Designing an antibody against a Romboutsia weinsteinii Ig-like domain

How does an antibody grip a surface where glutamates and aspartates lie among aromatic and other nonpolar side chains? Acidic groups are costly to take out of water unless they find polar partners, while nonpolar patches need a close fit. This is the problem posed by the target, a bacterial Ig-like domain-containing protein from Romboutsia weinsteinii.

Target sequence: MYISEKSYLLGDKKITINIKNNTSEELYYGEAYEIEYLKNNIWYEVPFTDDASFTDIGIILGPNKTNTHEISLDNININLKKGKYRIIKQVGDAMLAAEFKLK

Starting antibody Fv: VH: EVKLEESGGGLVQPGGSLKLSCAASGFTFNKFAMSWVRQTPDKRLELVAATSKDGKNTYYPDSVKGRFTISRDRAKNTLYLQMSSLKSEDTAMYYCTRISNTPSRRLDYWGQGTLVTVSA VL: DIVMTQSQKFMSTSVGDRVTVTCKASQNIKDYLAWYQQKPGQSPKGLIYSASRHYSGVPDRFIGSGSGTDFTLTISNVQSGDLAEYFCQQYYSQPYTFGAGTKLELK

The predicted pose of the binder on its target:
């Protein structure tokens, strides 16, 4: 399983993540995710705006399938700066992370 | 700006009842699970009630089970705690708290609290 | 219910010191561990979530670590404003439970 790790330009409005199920089982996950930024070797929360919310929709990912999702950066409560970030999602029982840079 | 404002605390005799309220603003209330956390005079913290975003699932520790009821009014953006059969050990500051809707499911905002004193 | 144990109720320190607050869970909670700071007359304030990650605005001198059952909060270069009570809390399963707290005091 992997989530997109790409460099993006500061000011880009969205990022794309890919979740591949390398297992023989169906995996289940929701829309919820966290964004964190790295400062001085410490990961900090990046708060969402008030109108950012997740539906209760369950997402199924079959064996050896890939789901692709766009994440809007307009949902962030603060102006993003250049630096290293990561997306965190729970997929099945696993917490997955993918890093990306804003330059 | 997220704001949680508790009210309804006061002095009550043992065996009495109180209903606490928490007015929520600055976020989409109906998208978040909520809880009540109390702090006793010795500074110990205890979650005494939690409810799902739609109010259909609730959780209580054994210390208050059967005596406390959490509820929410989705139209008024208000969380409630109905307390009955109150005991002296229920004396505490009661905080309204929000549970994040991110994968961590942590307590991310706290109100200022409302004081409940149970005394003969 | 998951019992969270903070074995030290009080710790004495001086400005500029490094202190370590400990917390032990009664079962494996992975990294579902938060730390809160509470100053007199205030509500608890989140410092750390997921054992080692910062709430917004928390100074870099607060460092959370650990996983499973054993967790620490280390405060480097203690400031007078850090003199407060510190609580650990598990959010692995309901009901969420707290440690009894550790009060950091000046010598």
């Amino acid at each position: 399983m992997y989530i997109s790790e790409k460099s993006y330009l500061l000011g880009d409005k969205k990022i794309t993540i890919n979740i591949k199920n390398n297992t023989s089982e169906e995996l289940y996950y929701g829309e919820a995710y966290e964004i964190e930024y790295l400062k001085n070797n410490i990961w900090y929360e990046v708060p969402f705006t008030d109108d950012a919310s997740f539906t209760d929709i369950g997402i199924i990912l079959g064996p050896n399938k890939t789901n692709t999702h766009e994440i809007s950066l307009d949902n962030i409560n603060i102006n993003l700066k250049k630096g290293k970030y990561r997306i965190i999602k729970q997929v099945g029982d696993a917490m997955l992370a993918a890093e990306f840079k804003l330059k | 700006e997220v704001k949680l404002e508790e009210s309804g605390g006061g002095l009550v005799q043992p065996g009495g009842s109180l209903k606490l309220s928490c007015a929520a603003s600055g976020f989409t209330f109906n998208k978040f699970a909520m809880s009540w956390v109390r702090q006793t005079p010795d500074k110990r913290l205890e979650l005494v009630a939690a409810t799902s975003k739609d109010g259909k699932n609730t959780y209580y520790p054994d210390s208050v089970k059967g005596r406390f009821t959490i509820s929410r009014d989705r139209a008024k953006n208000t969380l409630y705690l109905q307390m009955s059969s109150l005991k002296s050990e229920d004396t505490a500051m009661y905080y309204c708290t929000r549970i994040s809707n991110t994968p961590s499911r942590r307590l991310d905002y706290w109100g200022q609290g409302t004081l409940v004193t149970v005394s003969a | 219910d998951i019992v969270m144990t903070q074995s030290q109720k009080f710790m004495s320190t001086s400005v500029g010191d490094r202190v370590t607050v400990t917390c032990k869970a009664s079962q494996n909670i992975k990294d579902y561990l938060a730390w809160y700071q509470q100053k007199p007359g205030q509500s608890p304030k989140g410092l750390i979530y997921s054992a080692s990650r910062h709430y917004s605005g928390v100074p870099d001198r607060f460092i959370g670590s650990g996983s499973g059952t054993d967790f620490t909060l280390t405060i480097s270069n203690v400031q007078s404003g850090d003199l407060a009570e510190y609580f650990c809390q598990q959010y692995y399963s309901q009901p969420y439970t707290f440690g009894a707290g550790t009060k950091l005091e000046l010598k």

H: and L: mark the antibody's heavy and light chains, each numbered sequentially, and unprefixed residues belong to the target. Every structure and outcome here is a prediction, with no measured affinity behind it.

1. Q: How does the starting design respond to H:T28->N, H:R106->T and L:Y55->K? A: The candidate ranks lower and is dropped. The model cannot place it reliably, so its contacts are unknown. In the starting design, H:R106 in CDR-H3 forms salt bridges with E34 and E45, L:Y55 rests against E45, and H:T28 grazes D50. Losing the arginine's charge is one plausible cause.

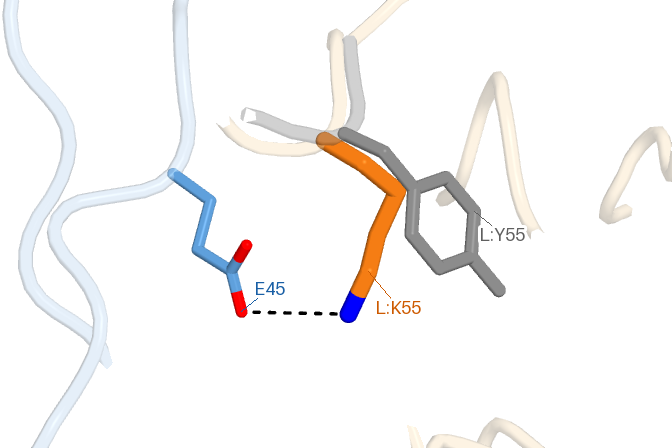
L:Y55->K beside E45, with the old side chain gray, the new one orange and target residues blue. Each close-up shows one of several predicted models, with close polar atoms joined by dashes; some don't hold up in repeat predictions, and the text doesn't count them.

2. Q: What comes of H:D108->K, L:Y32->K and L:S52->N? A: Predicted binding is stronger, and this becomes the best design so far. H:D108 had no stable contact, whereas the lysine pairs with E45, a charge reversal that probably suits this acidic site. L:K32 trades tyrosine's packing on M95 for a light touch on Q90 and M95, and L:N52 still only brushes I42. Elsewhere, H:T28 gains hydrogen bonds to D51, while L:D60 loses its bond to Y44. No single substitution can take the credit.

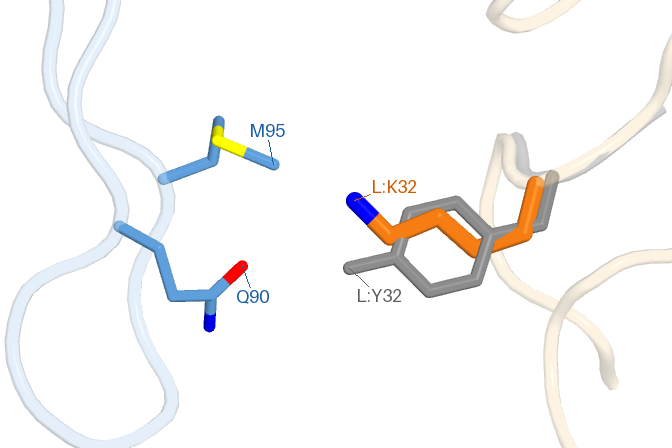
L:Y32->K with Q90 and M95.

3. Q: What does H:Y109->H do in CDR-H3? A: It is predicted to be helpful and is carried forward. The tyrosine hydrogen-bonded to D50, yet the histidine makes no lasting contact with the target, so the contacts do not explain the gain.

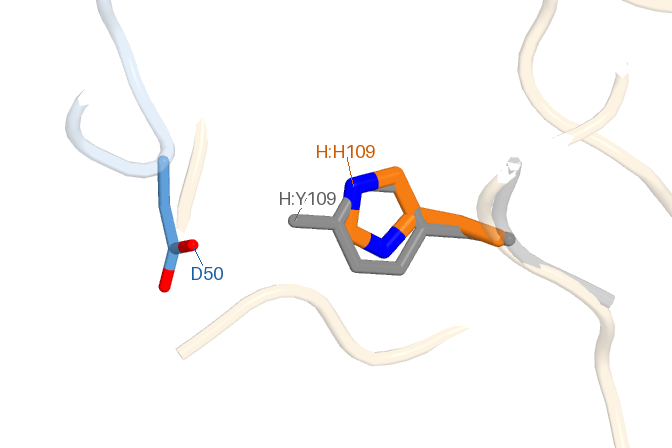
H:Y109->H with D50.

4. Q: How do L:K30->R, L:Y49->D, L:H54->Y and L:S56->G fare together? A: The candidate scores far below the best design so far and is discarded. Framework residue L:Y49 hydrogen-bonded to E36 and lay against E36 and E45. Aspartate loses these contacts and may be repelled by both glutamates. L:G56 gives up serine's backbone bond to E45 and its packing on P47. L:Y54 preserves the histidine's contacts, and new salt bridges from L:R30 to D93 and L:R53 to E34 do not compensate.

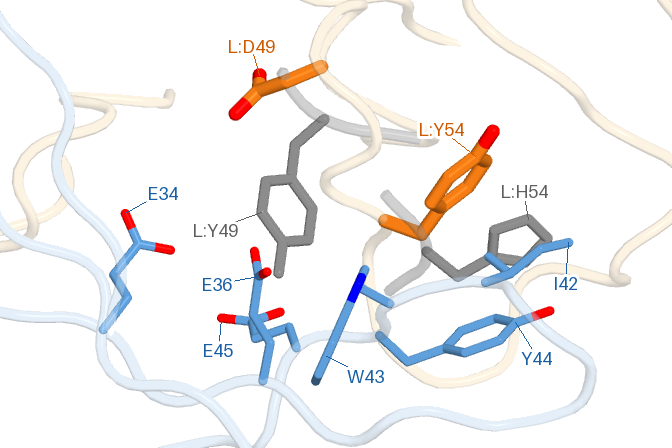
L:H54->Y and L:Y49->D with E34, E36 and the stretch from I42 to E45.

5. Q: What happens with H:P103->N in CDR-H3? A: This candidate is less likely to bind, by the model, so proline stays. Its ring nestles against A32, Y33, E34 and M95. Asparagine keeps A32 and M95 and hydrogen-bonds to the Q90 backbone, but leaves Y33 and E34. Proline's compact shape and rigidity seem worth more than the added bond.

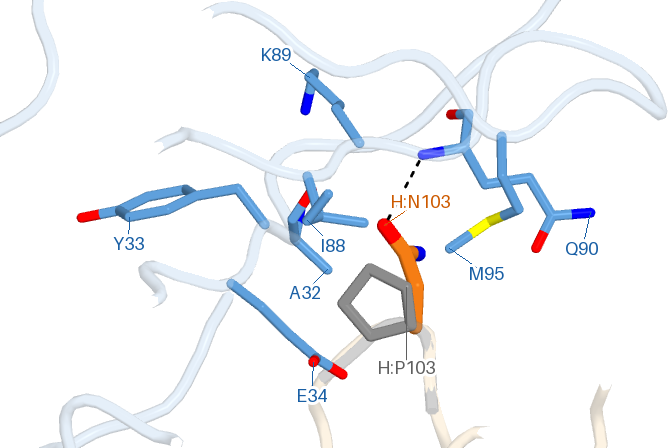
H:P103->N among A32, Y33, E34, Q90 and M95.

6. Q: What follows from H:T28->I, H:K108->Q, L:R53->K and L:S56->R? A: Predicted binding is much weaker, and none is kept. No trustworthy complex emerges. Glutamine cannot reproduce the H:K108 salt bridge to E45, nor isoleucine the hydroxyl bond from H:T28 to D51. The other substitutions alter L:R53, which paired with E36, and L:S56, which sat against E45 and P47. The cause cannot be singled out.

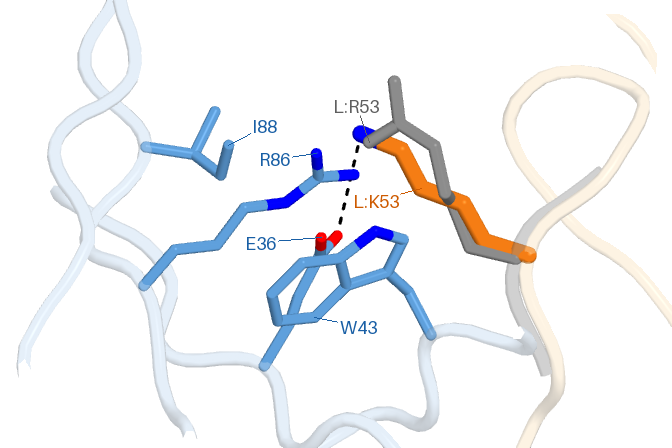
L:R53->K with E36, W43, R86 and I88.

7. Q: And H:N101->T, H:R106->F, L:Y49->H and L:Y55->E? A: The candidate ranks far lower and is set aside. Its binding arrangement is too uncertain to read. H:N101 had leaned on S53, and L:Y49 had bonded to E36. Phenylalanine removes the charge with which H:R106 held E34 and E45, while L:E55 adds an acid near E45, so poorer charge matching is a reasonable suspicion.

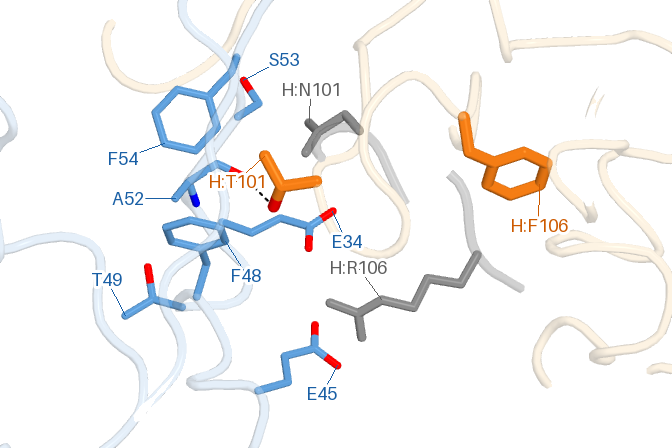
H:N101->T and H:R106->F with E34, E45, F48, S53 and F54.

8. Q: Where do H:F32->Y, H:K108->S and L:S56->A lead? A: They score below the best design so far, which stands. L:A56 retains serine's contacts, but H:S108 loses the salt bridge to E45, and H:Y32 merely skims A52 where phenylalanine pressed on S53. H:E1, H:V2 and H:R98 also let go of D50. The lost contacts point toward the heavy-chain substitutions without separating them.

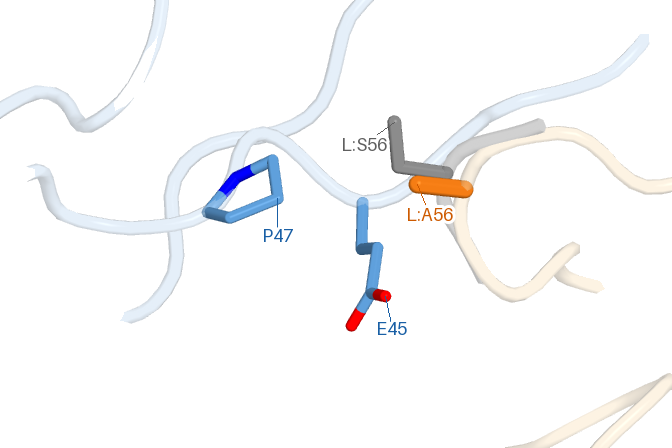
L:S56->A with E45 and P47.

9. Q: What is the effect of H:K53->R in CDR-H2? A: The ranking is essentially unchanged, and lysine remains. Both residues lie against D56 and form a salt bridge with it, and arginine adds a hydrogen bond to the F54 backbone. Either positive side chain appears adequate.

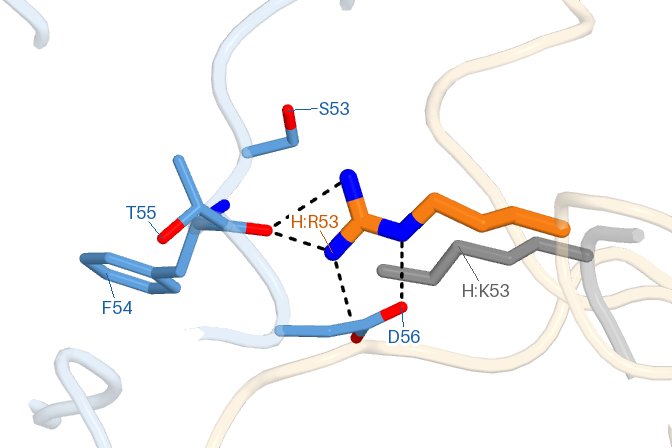
H:K53->R with S53, F54, T55 and D56.

10. Q: What if H:K53->R is joined by H:P103->F and L:Y91->G? A: The set is predicted to be very harmful and is not adopted. H:R53 still pairs with D56. H:F103 covers proline's partners and reaches I88, K89 and Q90, but neighbouring H:T102 slips off F48, suggesting that the larger ring shifts the loop. Position L:91 has no persistent target contact before or after, though glycine could remove internal support.

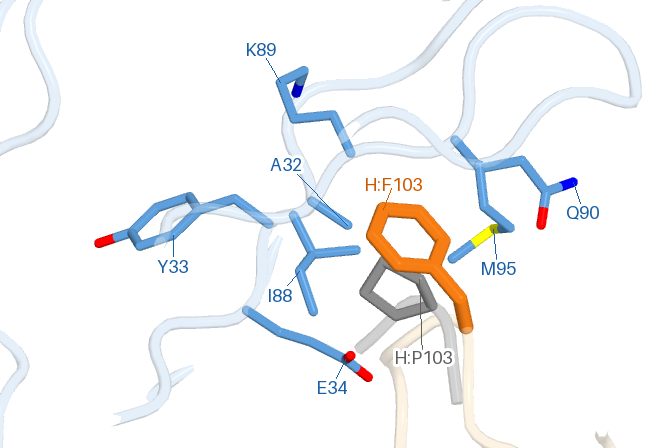
H:P103->F with A32, Y33, E34, I88, K89, Q90 and M95.

11. Q: How does L:Y55->L fare in CDR-L2? A: It is predicted to be harmless but no better, so tyrosine is retained. Both side chains only graze Y44 and E45, which suggests that the aromatic ring is dispensable.

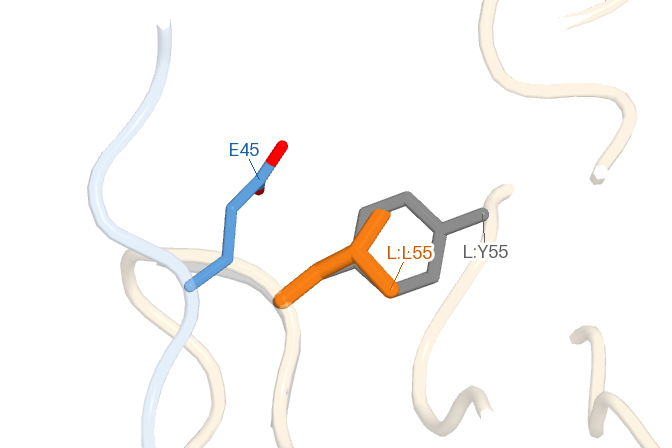
L:Y55->L beside E45.

12. Q: What about combining H:K53->R, H:P103->F and L:Y55->L? A: The candidate ranks lower and is dropped. H:R53 keeps its bridge to D56, L:L55 remains peripheral, and H:F103 extends proline's contacts to K89 and Q90. Since the arginine and leucine were each neutral alone, phenylalanine is the likeliest cause. As with asparagine, replacing proline may cost the loop its shape.

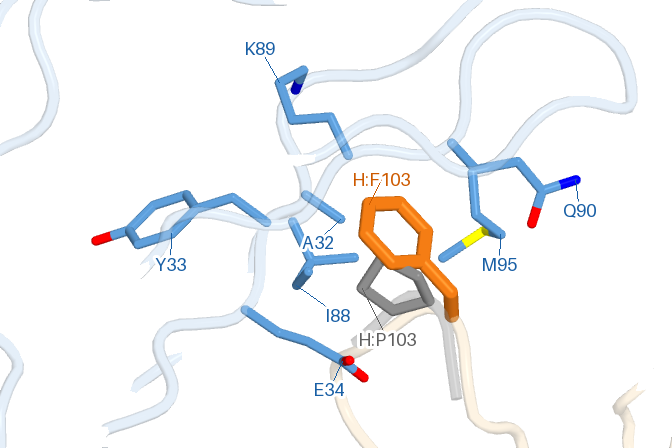
H:P103->F amid A32, Y33, E34, K89, Q90 and M95.

13. Q: What does H:T28->P bring to CDR-H1? A: Predicted binding is about the same, and threonine stays. Proline lacks both the hydroxyl and the backbone NH, and packs against D51 where threonine hydrogen-bonded to it. Those bonds therefore look replaceable.

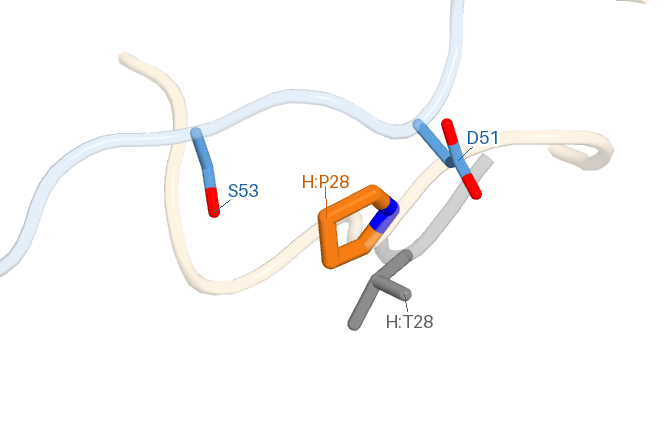
H:T28->P with D51 and S53.

14. Q: How does H:K108->R compare? A: It scores level with the best design so far, which keeps its lysine. Arginine preserves the salt bridge to E45, and L:Y55 settles against that glutamate. Charge seems to matter more here than the exact side chain.

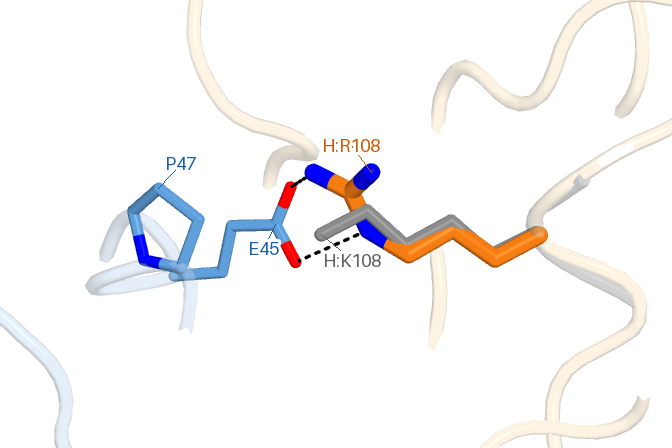
H:K108->R with E45 and P47.

15. Q: What results from H:D54->Y, H:N101->S, L:S56->N and L:P95->L? A: The candidate ranks higher and becomes the best design so far. L:N56 keeps serine's hold on E45 and P47 and adds a hydrogen bond to Y37. H:Y54 brushes D56, replacing an acid that had no stable contact and may have been repelled. H:S101 still rests on S53, and L:L95 stays clear of the target. Elsewhere, L:K30 gains a bond to the D93 backbone. The credit belongs to the group.

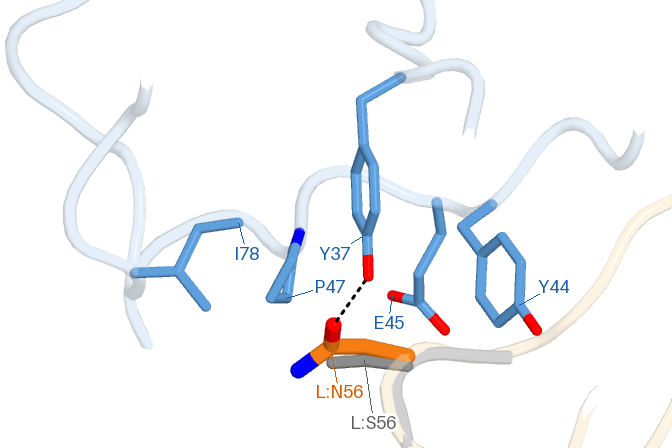
L:S56->N with Y37, Y44, E45, P47 and I78.

16. Q: What do H:K31->N, H:S104->R, L:H54->Y and L:N56->H produce? A: Predicted binding is weaker, and they are not kept. H:R104 replaces serine's side-chain bond to E34 with salt bridges to E34 and E36, but H:R106 loses E45, perhaps through crowding. H:N31 hydrogen-bonds to S53 but forfeits lysine's bridge to D51. L:H56 keeps Y37 and P47 and reaches I78, yet loses the backbone bond to E45. L:Y54 matches the old histidine's contacts.

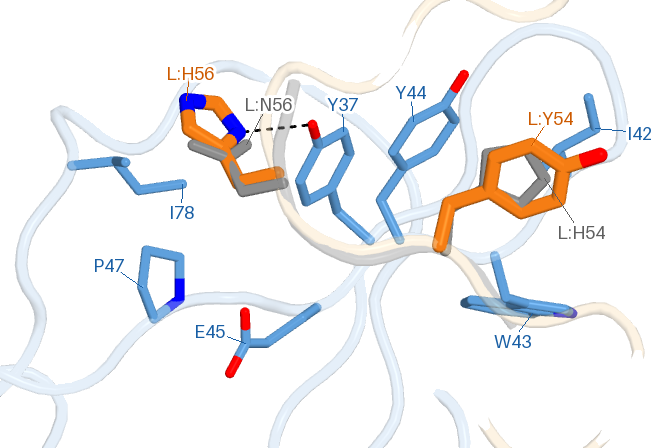
L:N56->H and L:H54->Y with Y37, I42, W43, Y44, E45, P47 and I78.

The best design overall is candidate 15, which also carries the substitutions from candidates 2 and 3. It ranks far higher than the start, and its interface is modelled with confidence.

Final sequence: VH: EVKLEESGGGLVQPGGSLKLSCAASGFTFNKFAMSWVRQTPDKRLELVAATSKYGKNTYYPDSVKGRFTISRDRAKNTLYLQMSSLKSEDTAMYYCTRISSTPSRRLKHWGQGTLVTVSA VL: DIVMTQSQKFMSTSVGDRVTVTCKASQNIKDKLAWYQQKPGQSPKGLIYSANRHYNGVPDRFIGSGSGTDFTLTISNVQSGDLAEYFCQQYYSQLYTFGAGTKLELK

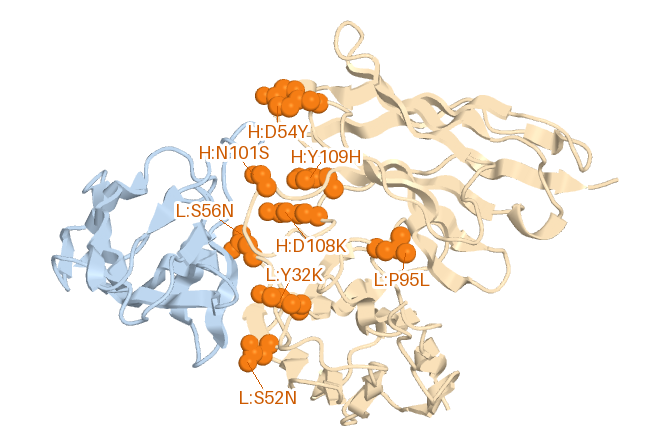
The final complex, with the target pale blue, the binder pale orange and side chains that differ from the start as orange spheres.

The predictions favor positive side chains placed against particular acids: H:R106 at E34 and E45, L:R53 at E36, H:K31 at D51, and lysine or arginine at H:108 and H:53 for E45 and D56 respectively. They favor proline at H:103 against A32, Y33 and M95, with H:S104 bonding to E34, and histidine at H:109. On the light chain, the favored design has L:Y49 against E36 and E45, the L:H54 backbone paired with W43 and E45, and a modest polar residue, asparagine, at L:56.

The predictions argue against replacing H:P103 with a polar or bulky residue. Less certainly, because these substitutions came in groups, they argue against removing the charge at H:106 or H:108, placing acids at L:49 or L:55, or crowding H:104 with arginine.